# Designing a minibinder for a Leptospira anti-sigma factor antagonist

The target is an anti-sigma factor antagonist from Leptospira.

Target sequence: MIENWDDYTVESGDFKMEVLQQRFVPLPESAVYFELSGEINLYNSQVMKENLEILISKGIHHLFLNFEQVSYIDSSGLGVCLGIHSRLVKQQGYIRIVSPSEKVRYVLELTKLKSLLQIFPTLEQAIAHT

Starting binder sequence: NNVDDYSAKELEGLAGIPILFLYVMIYEVFQDHPGLTSDDLMDIFKKQLDEDLKKLADKLGVDVDQLKDRLKDFIEFFERMMQAFIDNIVN

Predicted complex (target, then binder):
Amino acid sequence: MIENWDDYTVESGDFKMEVLQQRFVPLPESAVYFELSGEINLYNSQVMKENLEILISKGIHHLFLNFEQVSYIDSSGLGVCLGIHSRLVKQQGYIRIVSPSEKVRYVLELTKLKSLLQIFPTLEQAIAHT
Amino acid sequence: NNVDDYSAKELEGLAGIPILFLYVMIYEVFQDHPGLTSDDLMDIFKKQLDEDLKKLADKLGVDVDQLKDRLKDFIEFFERMMQAFIDNIVN
């Protein structure tokens, strides 16, 4: 049970997702900023999906995902991002990917997913976009 | 070639690229044909996925039914994810 967003952490194998909301300049209302790290694969993508959906059900509309520490993401992880994107857009919210590595950027370009996902080099740019 | 000559990670990596293209394709199909139902879009996805897996199997020189069996959990995951995506864009 999550009692405090500042301490919300999810771990699954080499994957970690950790809330950074307290450490950052003001986010929009109903927003959360996660730092993701490790490799994202089929199993931990499911864990990521389930936890993000809980946050959305509790009123989070704006997700910022820092990918700087993500060493690898496969199609299952990107599929979760697309599913979360479509759900948040329906609620007039968004998911924004921040600081993806060169390897992750390559996959996004190869798959043409930049047409569906919002990607920014910095959190400041991601916040300012709207 | 034999499907067992490839790791699950290799096969998932190769199959995942065309699946991600299908998200863009499904989105564009619905934009062009907003009267399509969620079931229509899911049928289009499944039909195209089957064609893409046949092409992948041919490219790798492996049996397509064996490829699908190796990718069963991966395919089921994406069918669920695509269903959710489609339901959100349609509704």
């Amino acid at each position: 049970m999550i009692e405090n967003w500042d301490d919300y952490t999810v771990e699954s194998g080499d994957f970690k997702m950790e809330v950074l909301q307290q450490r950052f300049v003001p986010l929009p209302e109903s927003a959360v900023y996660f730092e993701l790290s490790g490799e994202i694969n089929l199993y931990n993508s499911q864990v990521m999906k389930e936890n993000l959906e809980i946050l959305i059900s509790k009123g989070i509309h704006h997700l910022f995902l820092n990918f700087e520490q993500v060493s690898y993401i496969d199609s299952s992880g990107l599929g979760v991002c697309l599913g979360i994107h479509s759900r948040l857009v329906k609620q007039q919210g968004y998911i924004r990917i921040v600081s993806p590595s060169e390897k992750v950027r390559y996959v996004l370009e190869l798959t043409k997913l930049k047409s569906l996902l919002q990607i920014f080099p910095t959190l400041e740019q991601a916040i300012a976009h709207t | 070639n034999n499907v067992d000559d490839y790791s699950a990670k290799e096969l998932e990596g190769l199959a995942g690229i065309p699946i991600l293209f299908l998200y863009v394709m499904i989105y564009e199909v619905f934009q062009d044909h907003p009267g399509l139902t969620s079931d229509d879009l899911m049928d289009i996805f499944k039909k195209q996925l089957d064609e893409d897996l046949k092409k992948l199997a041919d490219k790798l020189g492996v049996d397509v039914d064996q490829l699908k069996d190796r990718l069963k959990d991966f395919i089921e995951f994406f069918e669920r994810m695509m269903q959710a995506f489609i339901d959100n864009i349609v509704n």

Every structure here is computed, and every outcome comes from comparing predicted interfaces, not from measurement.

## Step 1: Tyr27 to Phe

Tyr27, in the binder's first helix, rests against the target's Leu116. Would you expect changing it to Phe to loosen the binder's predicted hold?

Prediction: Yes, it loosens, and the starting design remains the parent on which the next edit is made. The variant cannot be placed confidently on the target. The lost hydroxyl may matter, though the contacts do not show why.

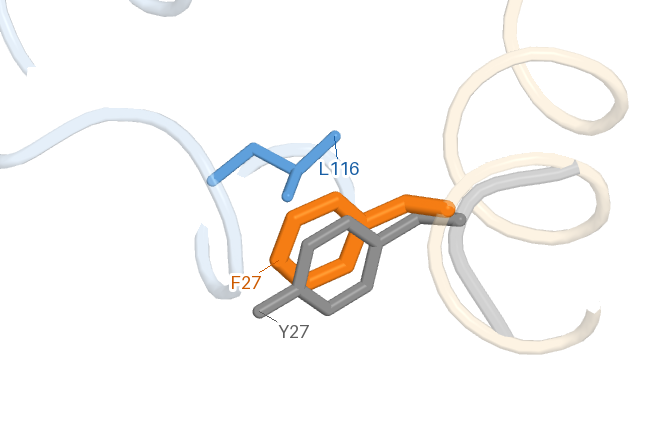
Binder Tyr27 to Phe beside target Leu116, with the old side chain gray, the new one orange and the target blue. Dashes in these pictures mark polar contacts in a single prediction; the text goes by what most predictions agree on, which may be fewer bonds.

## Step 2: Glu12 to His

Glu12, also in the binder's first helix, lies near the target's Asp74. Would His here help or hurt the modelled interaction?

Prediction: It helps greatly, and this variant becomes the parent. His12 settles against the target's Leu42. The gain probably comes from removing repulsion between neighboring negative charges, perhaps aided by the ring's new contact.

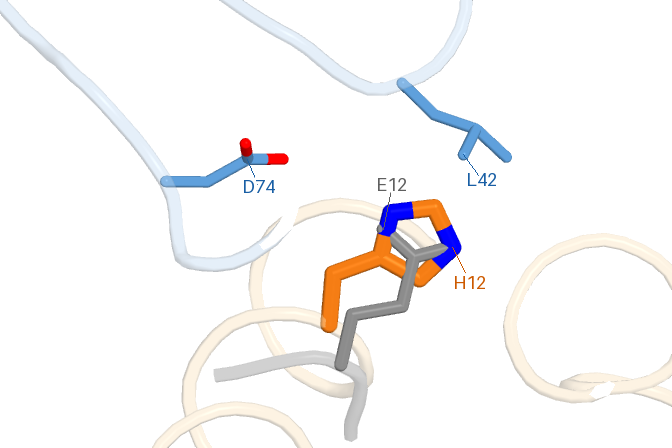
Binder Glu12 to His, with target Leu42 and Asp74.

## Step 3: Phe77 to Gln

In the binder's third helix, Phe77 lies against the target's Leu42, Gln46, Ser76 and Val80. Does changing it to Gln leave the predicted affinity intact?

Prediction: No, affinity drops sharply, and the edit is discarded. No reliable binding arrangement emerges. A polar amide is probably a poor cover for the nonpolar surface of Leu42 and Val80.

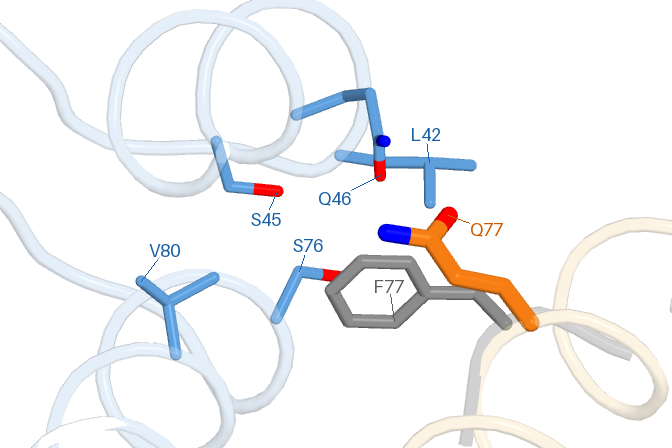
Binder Phe77 to Gln, with target Leu42, Ser45, Gln46, Ser76 and Val80.

## Step 4: Ala84 to Glu

Further along the binder's third helix, Ala84 only grazes the target's Ser86. Would you expect Glu here to loosen the modelled hold?

Prediction: No, it tightens it, and the edit is carried forward. Glu84 reaches the target's Lys49 and forms a salt bridge. It also approaches the target's Glu53, but the attraction apparently outweighs that repulsion.

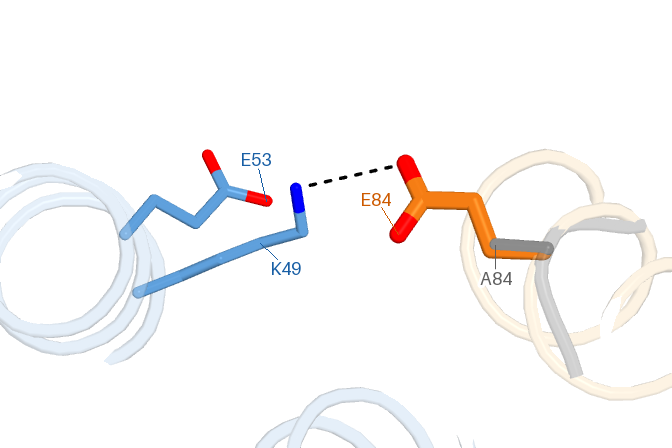
Binder Ala84 to Glu, with target Lys49 and Glu53.

## Step 5: Phe78 to Asn

Phe78, in the binder's third helix, presses against the target's Ser75 and Ser76. Would Asn help or hurt the predicted interaction?

Prediction: It helps greatly, giving a new parent. Asn78 hydrogen bonds to both serines and stays snug against Ser75. The binder's first helix gains contacts too: His12, Ile19 and Tyr23 now meet the target's Tyr43, Ser75 and Gly79, respectively. A compact amide likely suits this polar spot and lets the neighboring helix sit closer.

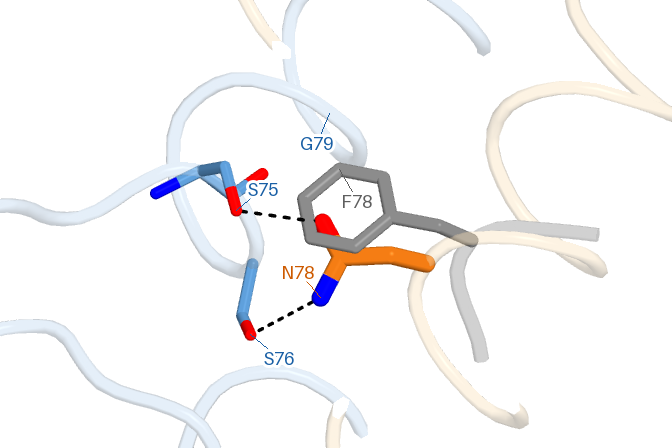
Binder Phe78 to Asn, with target Ser75, Ser76 and Gly79.

## Step 6: Phe21 to Gln

Phe21, in the binder's first helix, contacts the target's Leu110 and Thr111. Does Gln leave the computed affinity intact?

Prediction: Yes, affinity is essentially intact, and without a gain the parent stays. Gln21 keeps only Thr111, while the binder's Ile17 picks up both Leu110 and Thr111, which may compensate. The binder's Tyr23 and Val24 lose touch with the target's Gly79 and Lys112, respectively.

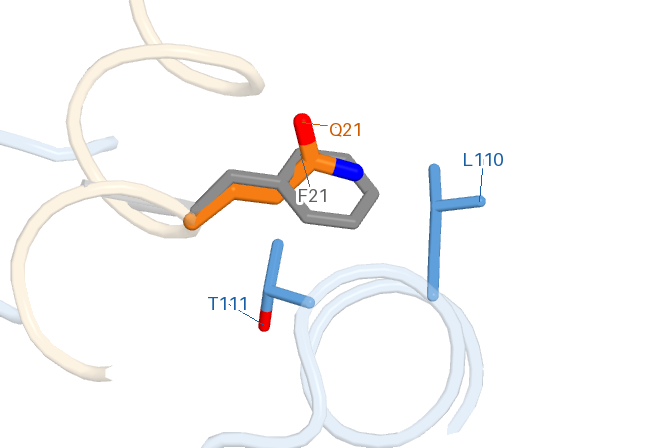
Binder Phe21 to Gln, with target Leu110 and Thr111.

## Step 7: Tyr27 to Ser

The binder's Tyr27 still leans on the target's Leu116. Would you expect Ser to loosen the predicted hold?

Prediction: No, the hold is about the same, and the parent is kept. Ser27 scarcely reaches Leu116, so the ring seems dispensable here. Ser retains a hydroxyl, which Phe lacked, but this parent may also simply be more tolerant than the one in step 1.

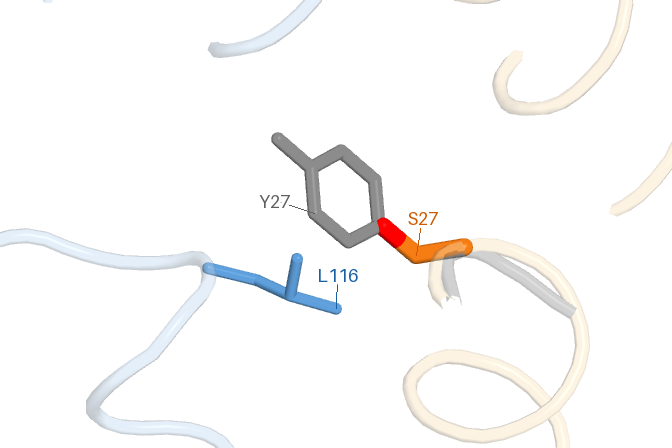
Binder Tyr27 to Ser, with target Leu116.

## Step 8: Arg80 to Leu

Arg80, in the binder's third helix, just brushes the target's Gln46. Would Leu help or hurt the modelled interaction?

Prediction: Neither, really, so Arg80 stays. Leu80 makes no lasting contact with the target, suggesting that this position contributes little.

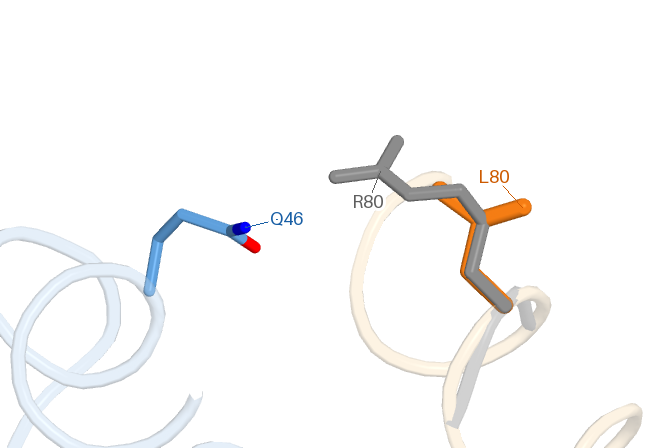
Binder Arg80 to Leu, with target Gln46.

## Step 9: Ile17 to Val

Ile17, in the binder's first helix, lightly touches the target's Val107 and Thr111. Does Val leave the expected affinity intact?

Prediction: Yes, affinity hardly moves, and the parent stands. Val17 still skims Thr111. Trimming a carbon from such a loosely engaged side chain probably costs little.

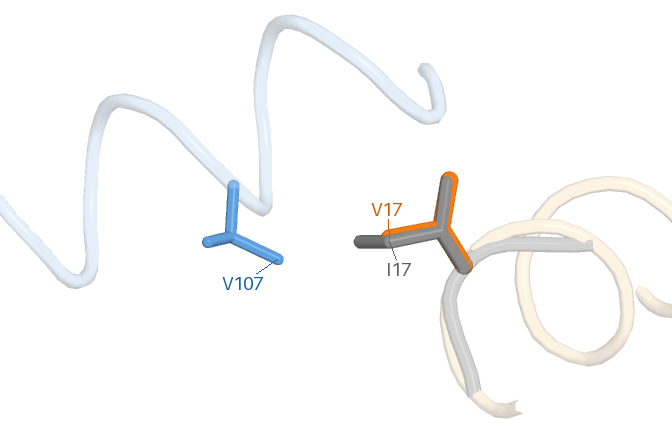
Binder Ile17 to Val, with target Val107.

## Step 10: Ile19 to Leu

Ile19, in the same binder helix, sits against the target's Ser75. Would you expect Leu to loosen the computed hold?

Prediction: No, the hold is much the same, and Ile19 is retained. Leu19 meets Ser75 only faintly, while the binder's Ile17 gains contact with the target's Leu110. These small shifts may cancel.

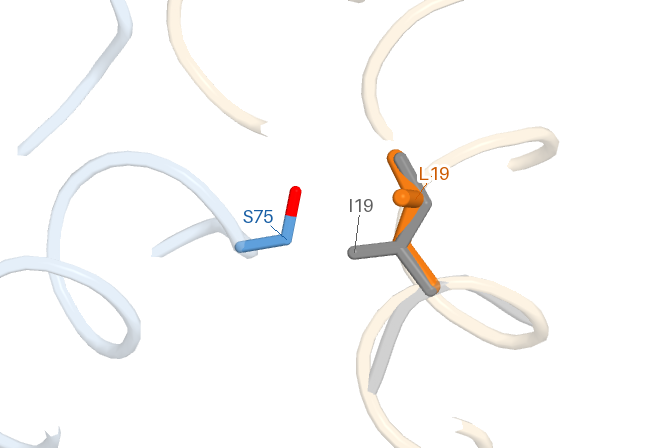
Binder Ile19 to Leu, with target Ser75.

## Step 11: Asp73 to Trp

Asp73, in the binder's third helix, makes glancing contact with the target's Leu42. Would Trp help or hurt the predicted interaction?

Prediction: Neither, really, and the edit is set aside. Despite its size, Trp73 also only grazes Leu42. A large hydrophobic ring generally pays off when buried, and this one seems to have nowhere to tuck in.

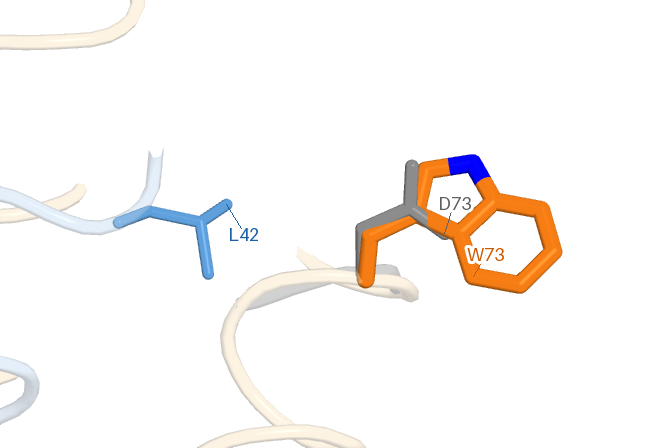
Binder Asp73 to Trp, with target Leu42.

## Step 12: Phe77 to Leu

The binder's Phe77 now covers the target's Leu42, Ser45, Gln46, Ser76 and Val80. Does Leu leave the modelled affinity intact?

Prediction: Yes, affinity is about level, so the parent keeps Phe77. Leu77 holds on to Leu42, Gln46 and Ser76 but gives up Ser45 and Val80. Set beside Gln in step 3, this suggests that hydrophobic character matters more here than an aromatic ring.

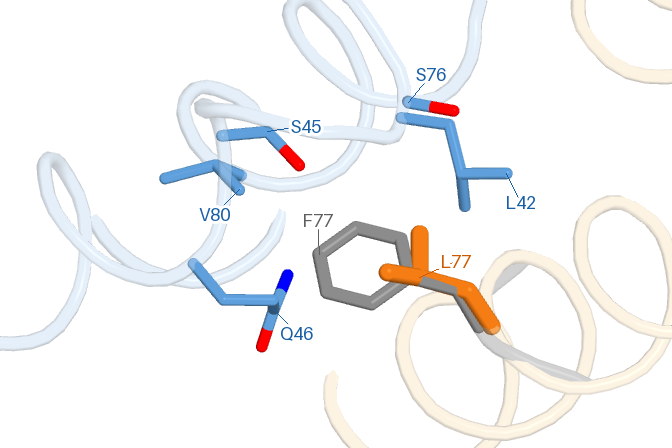
Binder Phe77 to Leu, with target Leu42, Ser45, Gln46, Ser76 and Val80.

## Step 13: Asn78 to Tyr

The binder's Asn78 hydrogen bonds to the target's Ser75 and Ser76. Would you expect Tyr to loosen the predicted hold?

Prediction: Yes, it loosens greatly, and Asn78 stays. Tyr78 lies against both serines and hydrogen bonds to their backbone and to the Ser75 side chain. The binder's Asn88 also gains contact with the target's Lys90, but the first-helix contacts acquired in step 5 vanish. Like Phe, Tyr is probably too bulky to let that helix settle, whatever hydrogen bonds it offers.

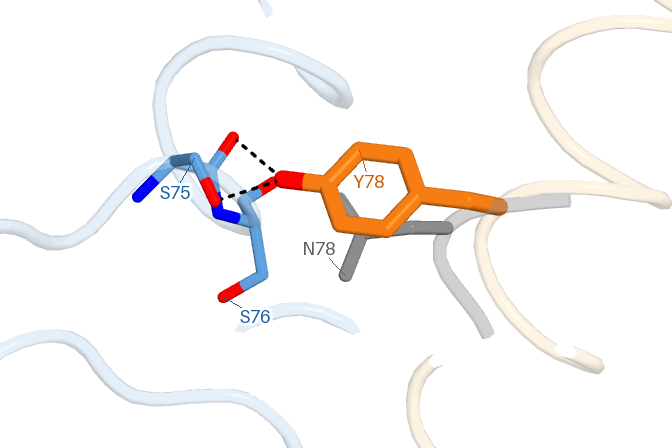
Binder Asn78 to Tyr, with target Ser75 and Ser76.

## Step 14: Asp73 to His

The binder's Asp73 is just within reach of the target's Leu42. Would His help or hurt the computed interaction?

Prediction: Neither, really, and the parent is unchanged. His73 touches Leu42 only lightly. With Asp, Trp and His faring alike, this position likely lies on the rim of the interface.

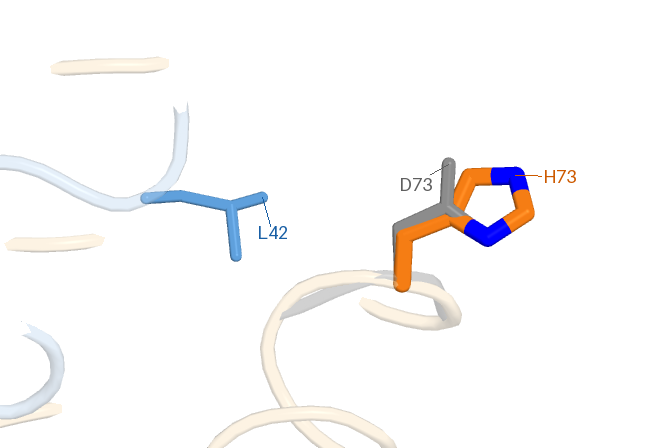
Binder Asp73 to His, with target Leu42.

## Step 15: Leu20 to Met

Leu20, in the binder's first helix, nestles among the target's Ser75, Leu78, Thr111 and Leu113. Does Met leave the predicted affinity intact?

Prediction: Yes, affinity is roughly the same, and Leu20 remains. Met20 keeps those neighbors and extends to the target's Asp74 and Val107. Leu may already fill the hydrophobic space adequately, or the cost of ordering flexible Met may offset its reach.

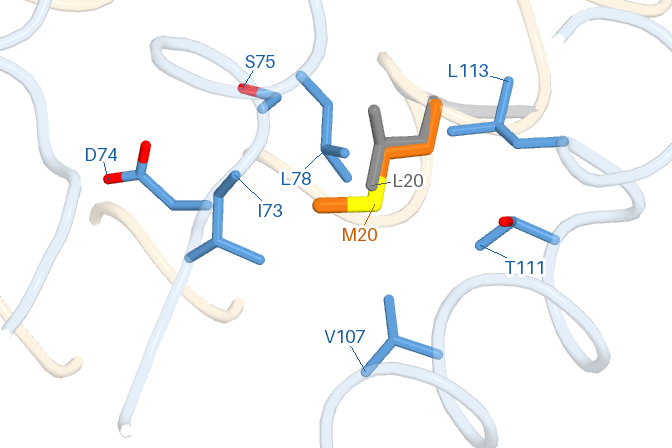
Binder Leu20 to Met, with target Ile73, Asp74, Ser75, Leu78, Val107, Thr111 and Leu113.

## Step 16: Pro18 to Val

Pro18, in the binder's first helix, has no consistent contact with the target. Would you expect Val to loosen the modelled hold?

Prediction: No, the hold is effectively unchanged, and the parent stays. Val18 finds no steady partner either. Elsewhere, binder Ile17 engages target Val107 and Leu110, binder Phe74 meets target Asp74, and binder Val24 leaves target Lys112. Removing proline may adjust the helix without improving its overall fit.

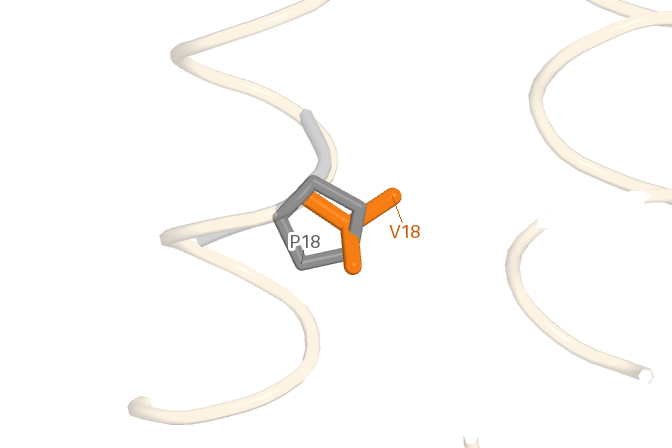
Binder Pro18 to Val, with no target residue near enough to draw.

## Step 17: Phe21 to Arg

The binder's Phe21 rests on the target's Leu110 and Thr111. Would Arg help or hurt the predicted interaction?

Prediction: Neither, really, so Phe21 is kept. Arg21 lies along Thr111 and hydrogen bonds to the backbone of Leu110, while the binder's Ile17 also settles against Thr111. Tolerance of both Gln and Arg suggests a partly exposed position.

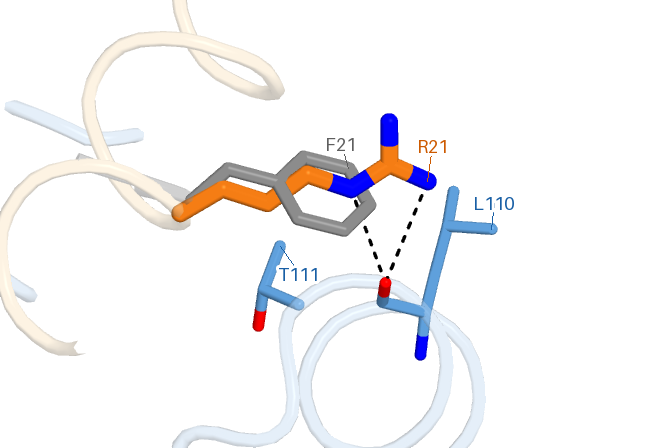
Binder Phe21 to Arg, with target Leu110 and Thr111.

## What this target wants from a binder

The best design combines Glu12 to His, Ala84 to Glu and Phe78 to Asn. It is predicted to bind far better than the start, with a confidently modelled interface.

Final binder sequence: NNVDDYSAKELHGLAGIPILFLYVMIYEVFQDHPGLTSDDLMDIFKKQLDEDLKKLADKLGVDVDQLKDRLKDFIEFNERMMQEFIDNIVN

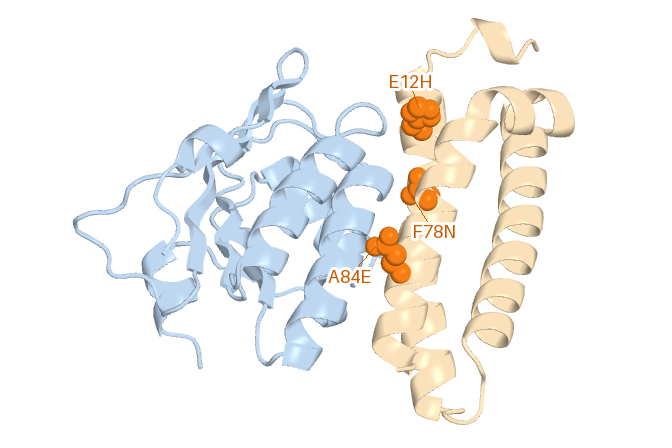
The final complex, with the target pale blue, the binder pale orange and side chains that differ from the start as orange spheres.

The predictions favor a hydrophobic face built from the binder's first and third helices. Position 77 takes Phe or Leu against the target's Leu42, and position 20 takes Leu or Met against the target's Leu78 and Leu113. The binder's Tyr23, Val24, Met81 and Phe85 extend this face, though no edit tests them.

Polar matches matter too. The predictions favor compact Asn at binder position 78 for the target's Ser75 and Ser76, Glu at 84 for the target's Lys49, and His at 12 beside the target's Leu42 and Tyr43. Binder positions 17, 18, 19, 21, 73 and 80 accept the replacements tried without benefit, while position 27 gives mixed results.

The predicted pitfalls are a negative charge at binder position 12 near the target's Asp74, a polar side chain such as Gln at 77, and a bulky aromatic ring at 78.